# Shaping a minibinder against a PemK/MazF family toxin

A lone tyrosine stands among the valines and arginines of one surface of the target, a type II toxin-antitoxin system PemK/MazF family toxin from Nitrobacteraceae. Its partner here is a 66-residue minibinder.

Target sequence: MRAGDYVRCNFPFREVAGPGPSAHIVICIGTGRVADRAYAVVVYTSSRVSFEGSRRPRQQLYVDQPQAGLLGQKKPFVIDASRVARLPINRDYFPDLRDGSVPTRGQDPRCARAVVDRIRDLIAEGFVVVPVDLTTPPKSSG

Starting binder sequence: GIIIVLAPDLAPFNVDSDGNPIDLTLEEGEAIFAERKAAGLSEREIYLELFDPDRLRELLREHRAR

Predicted complex (target, then binder):
Amino acid sequence: MRAGDYVRCNFPFREVAGPGPSAHIVICIGTGRVADRAYAVVVYTSSRVSFEGSRRPRQQLYVDQPQAGLLGQKKPFVIDASRVARLPINRDYFPDLRDGSVPTRGQDPRCARAVVDRIRDLIAEGFVVVPVDLTTPPKSSG
Amino acid sequence: GIIIVLAPDLAPFNVDSDGNPIDLTLEEGEAIFAERKAAGLSEREIYLELFDPDRLRELLREHRAR
Repeated sequence: MRAGDYVRCNFPFREVAGPGPSAHIVICIGTGRVADRAYAVVVYTSSRVSFEGSRRPRQQLYVDQPQAGLLGQKKPFVIDASRVARLPINRDYFPDLRDGSVPTRGQDPRCARAVVDRIRDLIAEGFVVVPVDLTTPPKSSG
Repeated sequence: GIIIVLAPDLAPFNVDSDGNPIDLTLEEGEAIFAERKAAGLSEREIYLELFDPDRLRELLREHRAR
């Protein structure tokens, strides 16, 4: 897996440690290692394109139908630059992982760079980074 | 607005100008963050540096040269 790869990912919910209940397409914006343990930084994508033109939230990068078509997608989608995760590269988070490799659904390294640039712009514009520790179990409510 | 980062350690959020990942360890990311904070930068200023690929590469090279 490399930056620019679109992959299926059990992307976590904000409030819940561990893999999400179903796979979503994400774009990888970076990878790394700690000792022999590989990680990927991935950003959420959504087919729910509910805003048009200048009314689209600043965190949403729009991928139009022609560009989505180059990635094998029939519909336009958005990349939500406000939903970022750093995940171990394992089958719990990347269900299609086989023989140390995650199959890509498309590759767009320039888009991965654009996502990083948008995150930086959002921070400069006043967006607050809220880190969430995925290794801490959620508190029991009852 | 807010940006939610799920797993807040500083392992690679960035790619270089060619789209290749900038390879750093979690320990390196945490150390760089702490060094910049001790130098007087706010958390916002530090995140702006870490999401700037050229700046992150410079900080990483300086850190590894020690």

Each round mutates the working design, meaning the best binder so far, and is judged against it. All structures and effects come from computation, and none from experiment.

## Round 1

N14K+Y47R+D52E ranks worse than the starting design. The mutations add a positive charge to one binder loop, lengthen an acid in another, and replace an aromatic ring in the second helix with arginine. Neither design has a reliable placement on the target, so contacts cannot explain the difference.

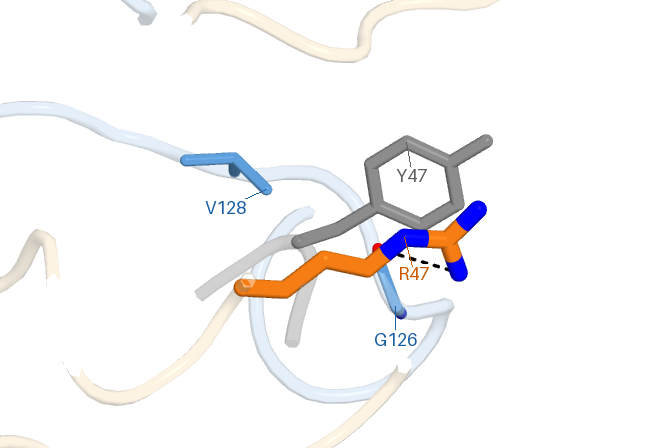
Y47R with target G126 and V128, showing the old side chain in gray, the new one in orange and target residues in blue. Here and below, any dashes link polar atoms that lie close in one sampled model; only those that persist from model to model count as bonds in the text.

## Round 2

A7P+R44Y is predicted to be harmful. With proline in a loop and tyrosine in the second helix, the binder still finds no well-defined position, leaving no contacts to interpret. The starting sequence remains the working design.

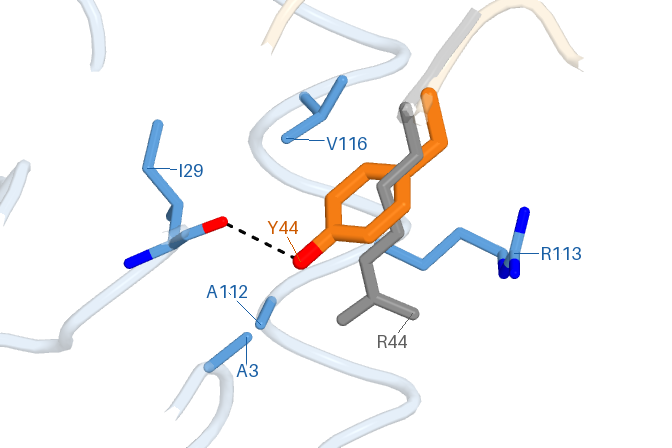
R44Y with target A3, I29, A112, R113 and V116.

## Round 3

I2E+L10D+V15W+L26Y ranks far better and becomes the working design. A credible complex now appears. On the binder's strand, E2 forms a salt bridge with target R14 and rests against target V130. The loop residue W15 lies on target I29, G30, V41 and V116, a nonpolar patch suited to a broad indole ring.

Binder D10 has no lasting contact, and Y26 in the first helix only grazes target V34. E2 and W15 are therefore the likeliest contributors, although neither is tested alone.

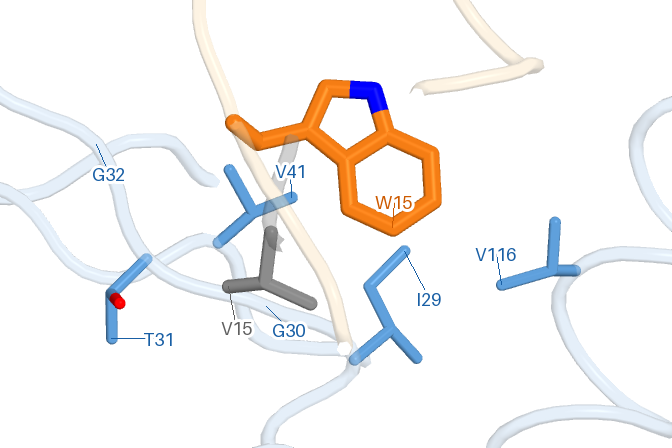
V15W with target I29, G30, T31, G32, V41 and V116.

## Round 4

The loop mutations A11K+D18G rank worse and are dropped. Lysine keeps the backbone hydrogen bond to target R86 but loses alanine's packing on target V34, while position 18 makes no steady contact either way. Elsewhere, binder P12, L24 and L48 lose contacts with target V34, A35 and R120, respectively. These losses may outweigh a new salt bridge between binder D52 and target R120.

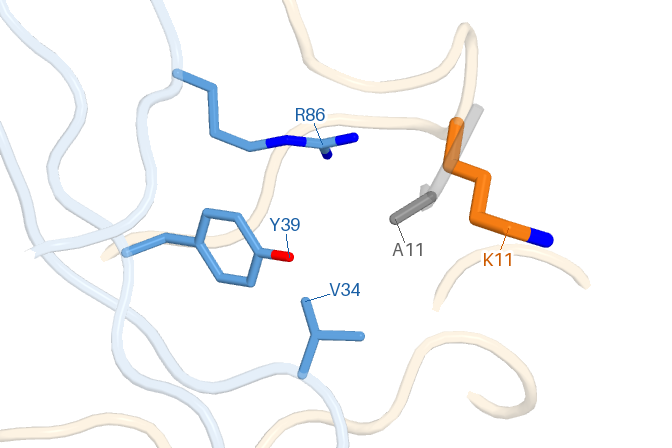
A11K with target V34, Y39 and R86.

## Round 5

G1Q+R57K is predicted to be very helpful, and both mutations are kept. Local contacts do little to explain the gain: Q1 makes the same backbone hydrogen bond with target V128 as glycine, and position 57 in the third helix has no persistent contact before or after. The benefit may be indirect, since binder I3 now packs against target V129 and binder D23 against target R33.

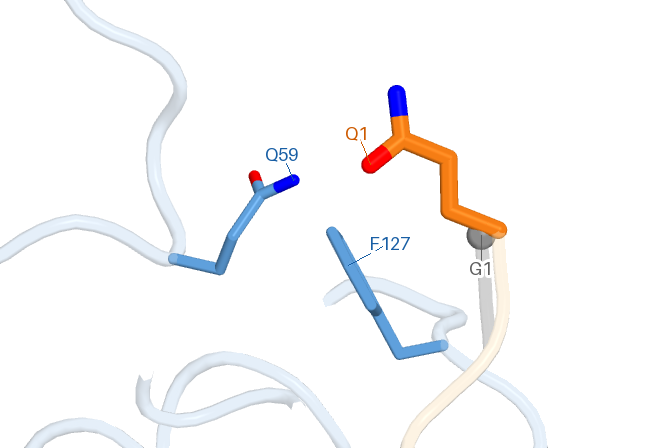
G1Q with target Q59 and F127.

## Round 6

I3N+W15E ranks far worse, and the binder can no longer be placed with confidence. In the working design, I3 pairs its backbone with target V128 and V130 while its side chain nestles among target S82, L122, I123, F127 and V129. Binder W15 covers the patch around target V116. Polar replacements probably suit these largely hydrophobic surfaces poorly, though their separate costs are unknown.

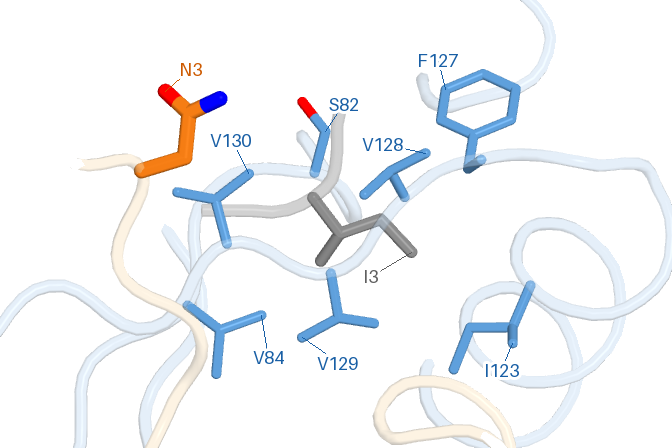
I3N with target S82, V84, I123, F127 and V129.

## Round 7

D9V+D10L+F13P ranks better, and all three loop mutations are carried forward. Binder D9 gives up salt bridges with target R37 and R86 and a hydrogen bond to target Y39, and its replacement merely brushes target P131. Leucine, restored at position 10, packs against target V129. Proline at 13 meets target V116, whereas phenylalanine lay on target V41.

The binder also shifts. Its N14 and W15 gain hydrogen bonds to the backbone of target T31 and I29, respectively, while its V5 and L6 lose some packing. The new fit seems to repay the lost salt bridges, but no single mutation can take the credit.

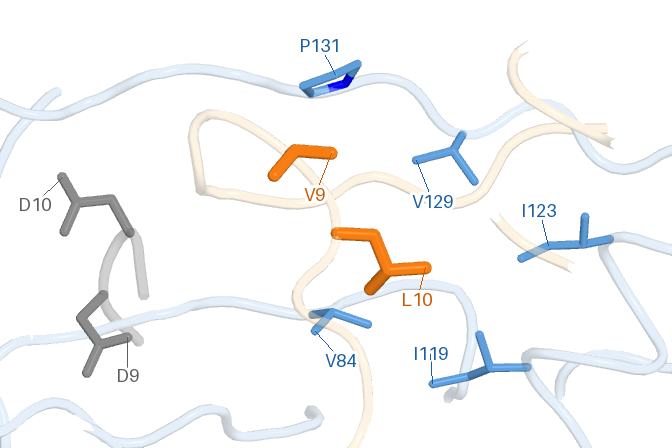
D9V+D10L with target V84, I119, I123, V129 and P131.

## Round 8

E2R+I3N+L6I+P13H is predicted to be very harmful. The salt bridge to target R14 disappears, position 3 leaves its hydrophobic pocket, and position 13 moves from target V116 to G30. The strand pairing changes too: binder L6 bonds to the backbone of target V84 and R86, but I6 pairs with target V130 and V132. The mutated strand apparently settles into a less favorable alignment.

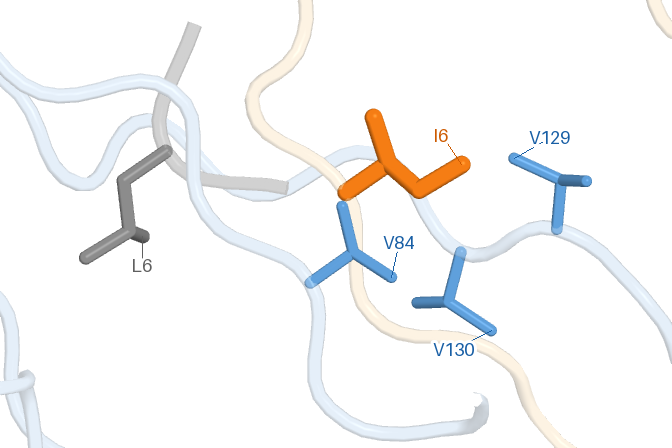
L6I with target V84, V129 and V130.

## Round 9

E2K+R44W ranks far worse and leaves no dependable complex. Lysine puts a positive charge where glutamate paired with target R14. In the binder's second helix, R44 donates hydrogen bonds to the backbone of target I123 and A124, at the end of a target helix, an arrangement that tryptophan is unlikely to reproduce. Either change could be responsible.

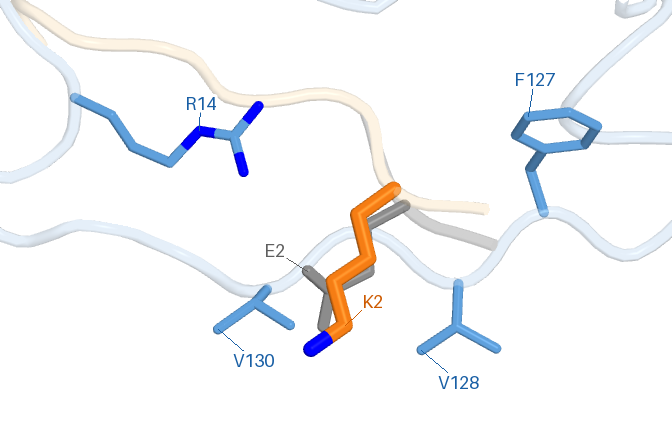
E2K with target R14, F127, V128 and V130.

## Round 10

E2Y+I3A+V9T+F51W also ranks far worse, with the binder's position unresolved. It removes the acid facing target R14 and shrinks the hydrophobic side chain at position 3. It also enlarges binder F51, which fits against V116, I119 and R120 on the target helix. Binder V9 has so little contact that the other three mutations are the more plausible causes.

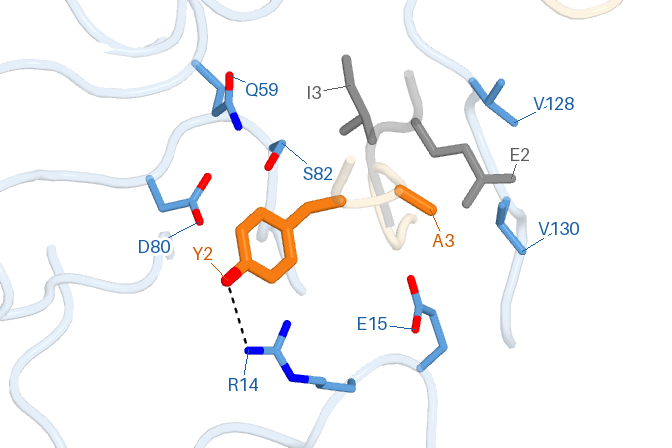
E2Y+I3A with target R14, S82, V128 and V130.

## Round 11

P8N+S17E is predicted to be harmful. Both loop positions stay at the fringe of the interface, 8 near target R86 and P131, and 17 near target R113, with which the new glutamate forms no salt bridge. Binder Y26 even gains packing on target R33. The contacts do not explain the result, though losing proline's rigidity may matter.

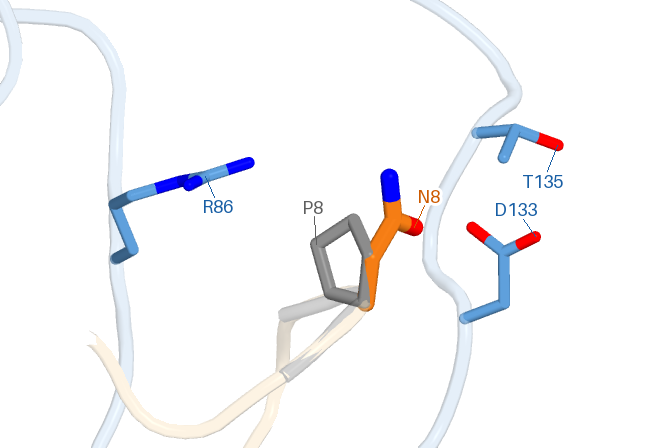
P8N with target R86, D133 and T135.

## Round 12

With L10I+A11L+R44I, the design ranks far worse and loses its defined placement. Isoleucine at 44 cannot make arginine's side-chain hydrogen bonds to target I123 and A124, which echoes round 9. The loop may also be disturbed, since the residue on target V129 changes its branching and the small alanine beside target V41 becomes bulky.

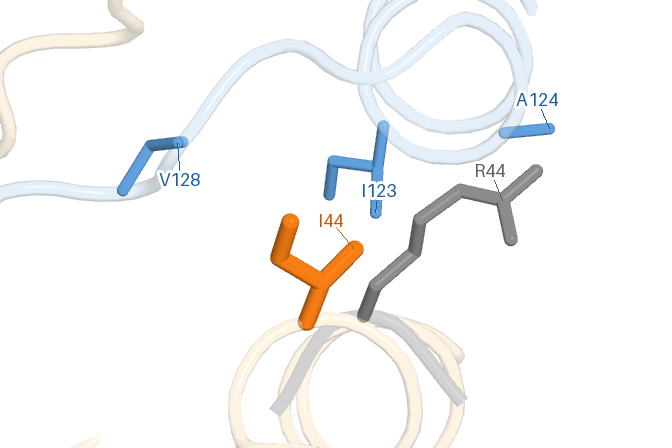
R44I with target I123, A124 and V128.

## Round 13

V5A+L6I+W15P+Y26L is predicted to be very harmful, though the binder stays docked. Its strand changes modestly: A5 keeps its backbone pairing, while I6 loses contact with target R86 and V132.

The larger losses lie elsewhere. Binder W15 packs against target A3, A112, R113 and V116, and proline retains none of this. Binder Y26 by now hydrogen-bonds to the backbone of target T31, G32 and R33 and packs broadly around them. Leucine keeps only the packing on target V34, Y39 and R86. Both aromatics plausibly matter because they combine a wide surface with a hydrogen-bond donor.

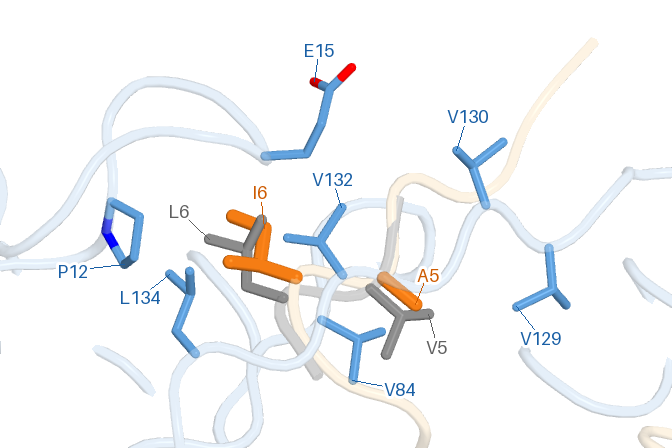
V5A+L6I with target P12, V84, V130, V132 and L134.

## Round 14

I4L+L6S+S17V+Y47F ranks far worse, yielding no trustworthy arrangement. Serine is probably too small and polar to replace binder L6 against target P12, A85, V132 and L134. The variant also reshapes binder I4, which lies on target R14 and V130, and strips the hydroxyl from binder Y47, which lies on target I123 and V129. Position 17 is peripheral.

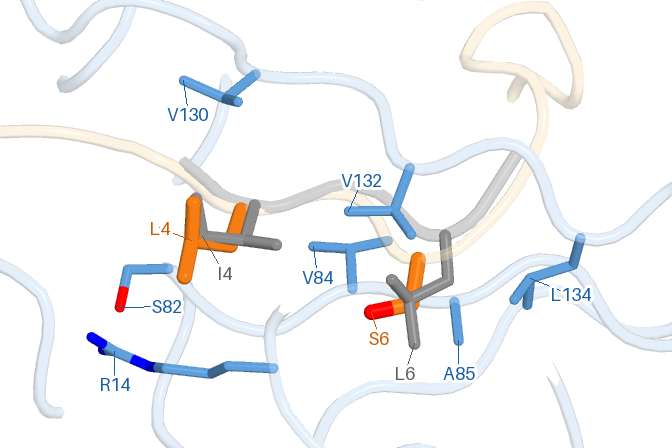
I4L+L6S with target R14, V84, A85, V130, V132 and L134.

## Round 15

Y26K+F51Y is predicted to be very harmful, and the docking becomes uncertain. A flexible lysine is unlikely to fill the tyrosine's place, and it brings positive charge near target R86. At position 51, a hydroxyl is added to a ring that faces target V116 and I119, where it may lack a polar partner. The two effects cannot be separated.

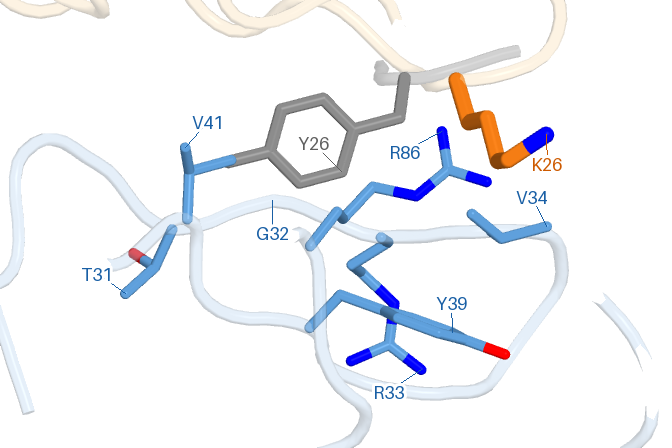
Y26K with target T31, G32, R33, V34, Y39, V41 and R86.

## Round 16

W15M+L48W ranks far worse, again without a reliable complex. Methionine is hydrophobic but lacks both the flat ring and the NH that can bond to the backbone of target I29. Tryptophan at 48 may crowd target I123 and A124, where leucine fits. Shape appears to count as well as hydrophobicity.

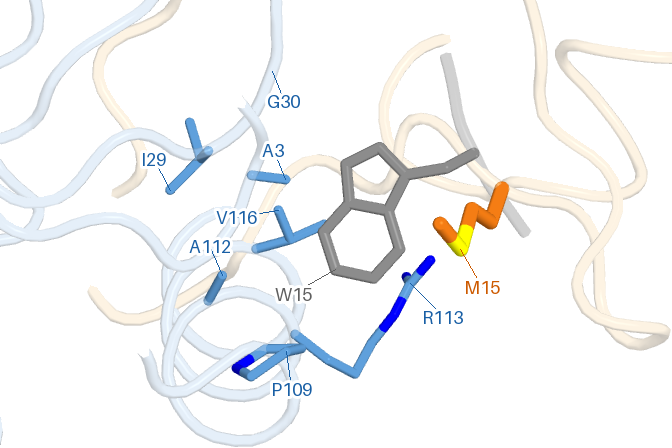
W15M with target A3, I29, A112, R113 and V116.

## Round 17

Q1E+E30A is predicted to be very harmful and leaves the binder with no clear position. Alanine removes the salt bridge between the binder's first helix and target R86, while glutamate charges a side chain that rests on target F127. Either or both may account for the decline.

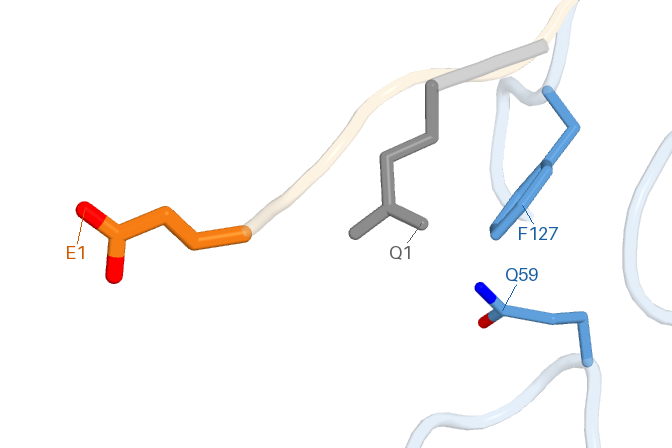
Q1E with target Q59 and F127.

## Round 18

I3N+L6A+Y26L ranks far worse, and no convincing complex forms. The binder strand loses two large hydrophobic side chains, and position 26 loses its ring and hydroxyl. Variants carrying I3N or Y26L stay docked in rounds 8 and 13, albeit with far worse rankings, so the damage here may be cumulative.

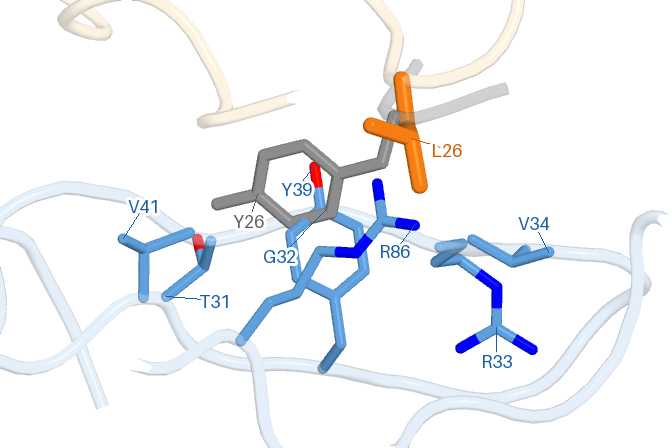
Y26L with target T31, G32, R33, V34, Y39, V41 and R86.

## What the target wants

The best design overall comes from round 7. It carries G1Q+I2E+D9V+F13P+V15W+L26Y+R57K, ranks far better than the start, and has a confidently predicted interface.

Final binder sequence: QEIIVLAPVLAPPNWDSDGNPIDLTYEEGEAIFAERKAAGLSEREIYLELFDPDRLKELLREHRAR

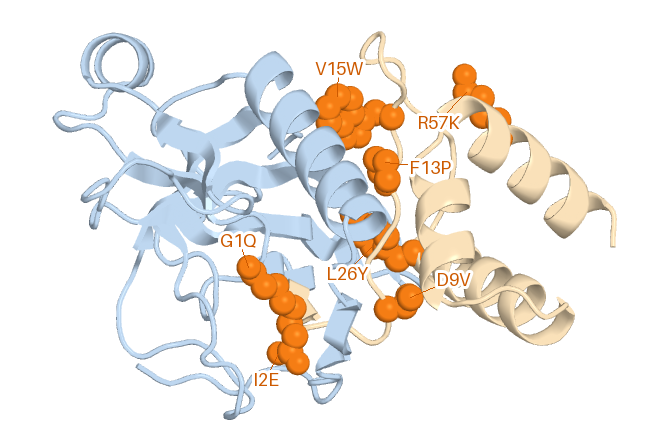
The final complex, with the target in pale blue, the binder in pale orange and side chains that differ from the start as orange spheres.

The predictions favor an N-terminal binder strand that pairs with target V128 to V132 on one edge and target S82 to R86 on the other. On this strand they favor an acid at position 2, facing target R14, and the hydrophobic side chains I3, I4 and L6. In the following loop, binder L10 and P13 add nonpolar contact.

Beyond the strand, the favored binder has two aromatics, W15 and Y26, that pack widely and hydrogen-bond to the target backbone, along with E30 to pair with target R86. Its second helix lays Y47, L48 and F51 along the target helix from V116 to A124, while binder R44 bonds to that helix's end.

The predictions disfavor positive charge at binder position 2, small or polar residues at 3 and 6, nonaromatic replacements at 15 and 26, and loss of the charged side chains at 30 and 44. Because every round combines mutations, each of these preferences is an inference from the modelled contacts and rankings.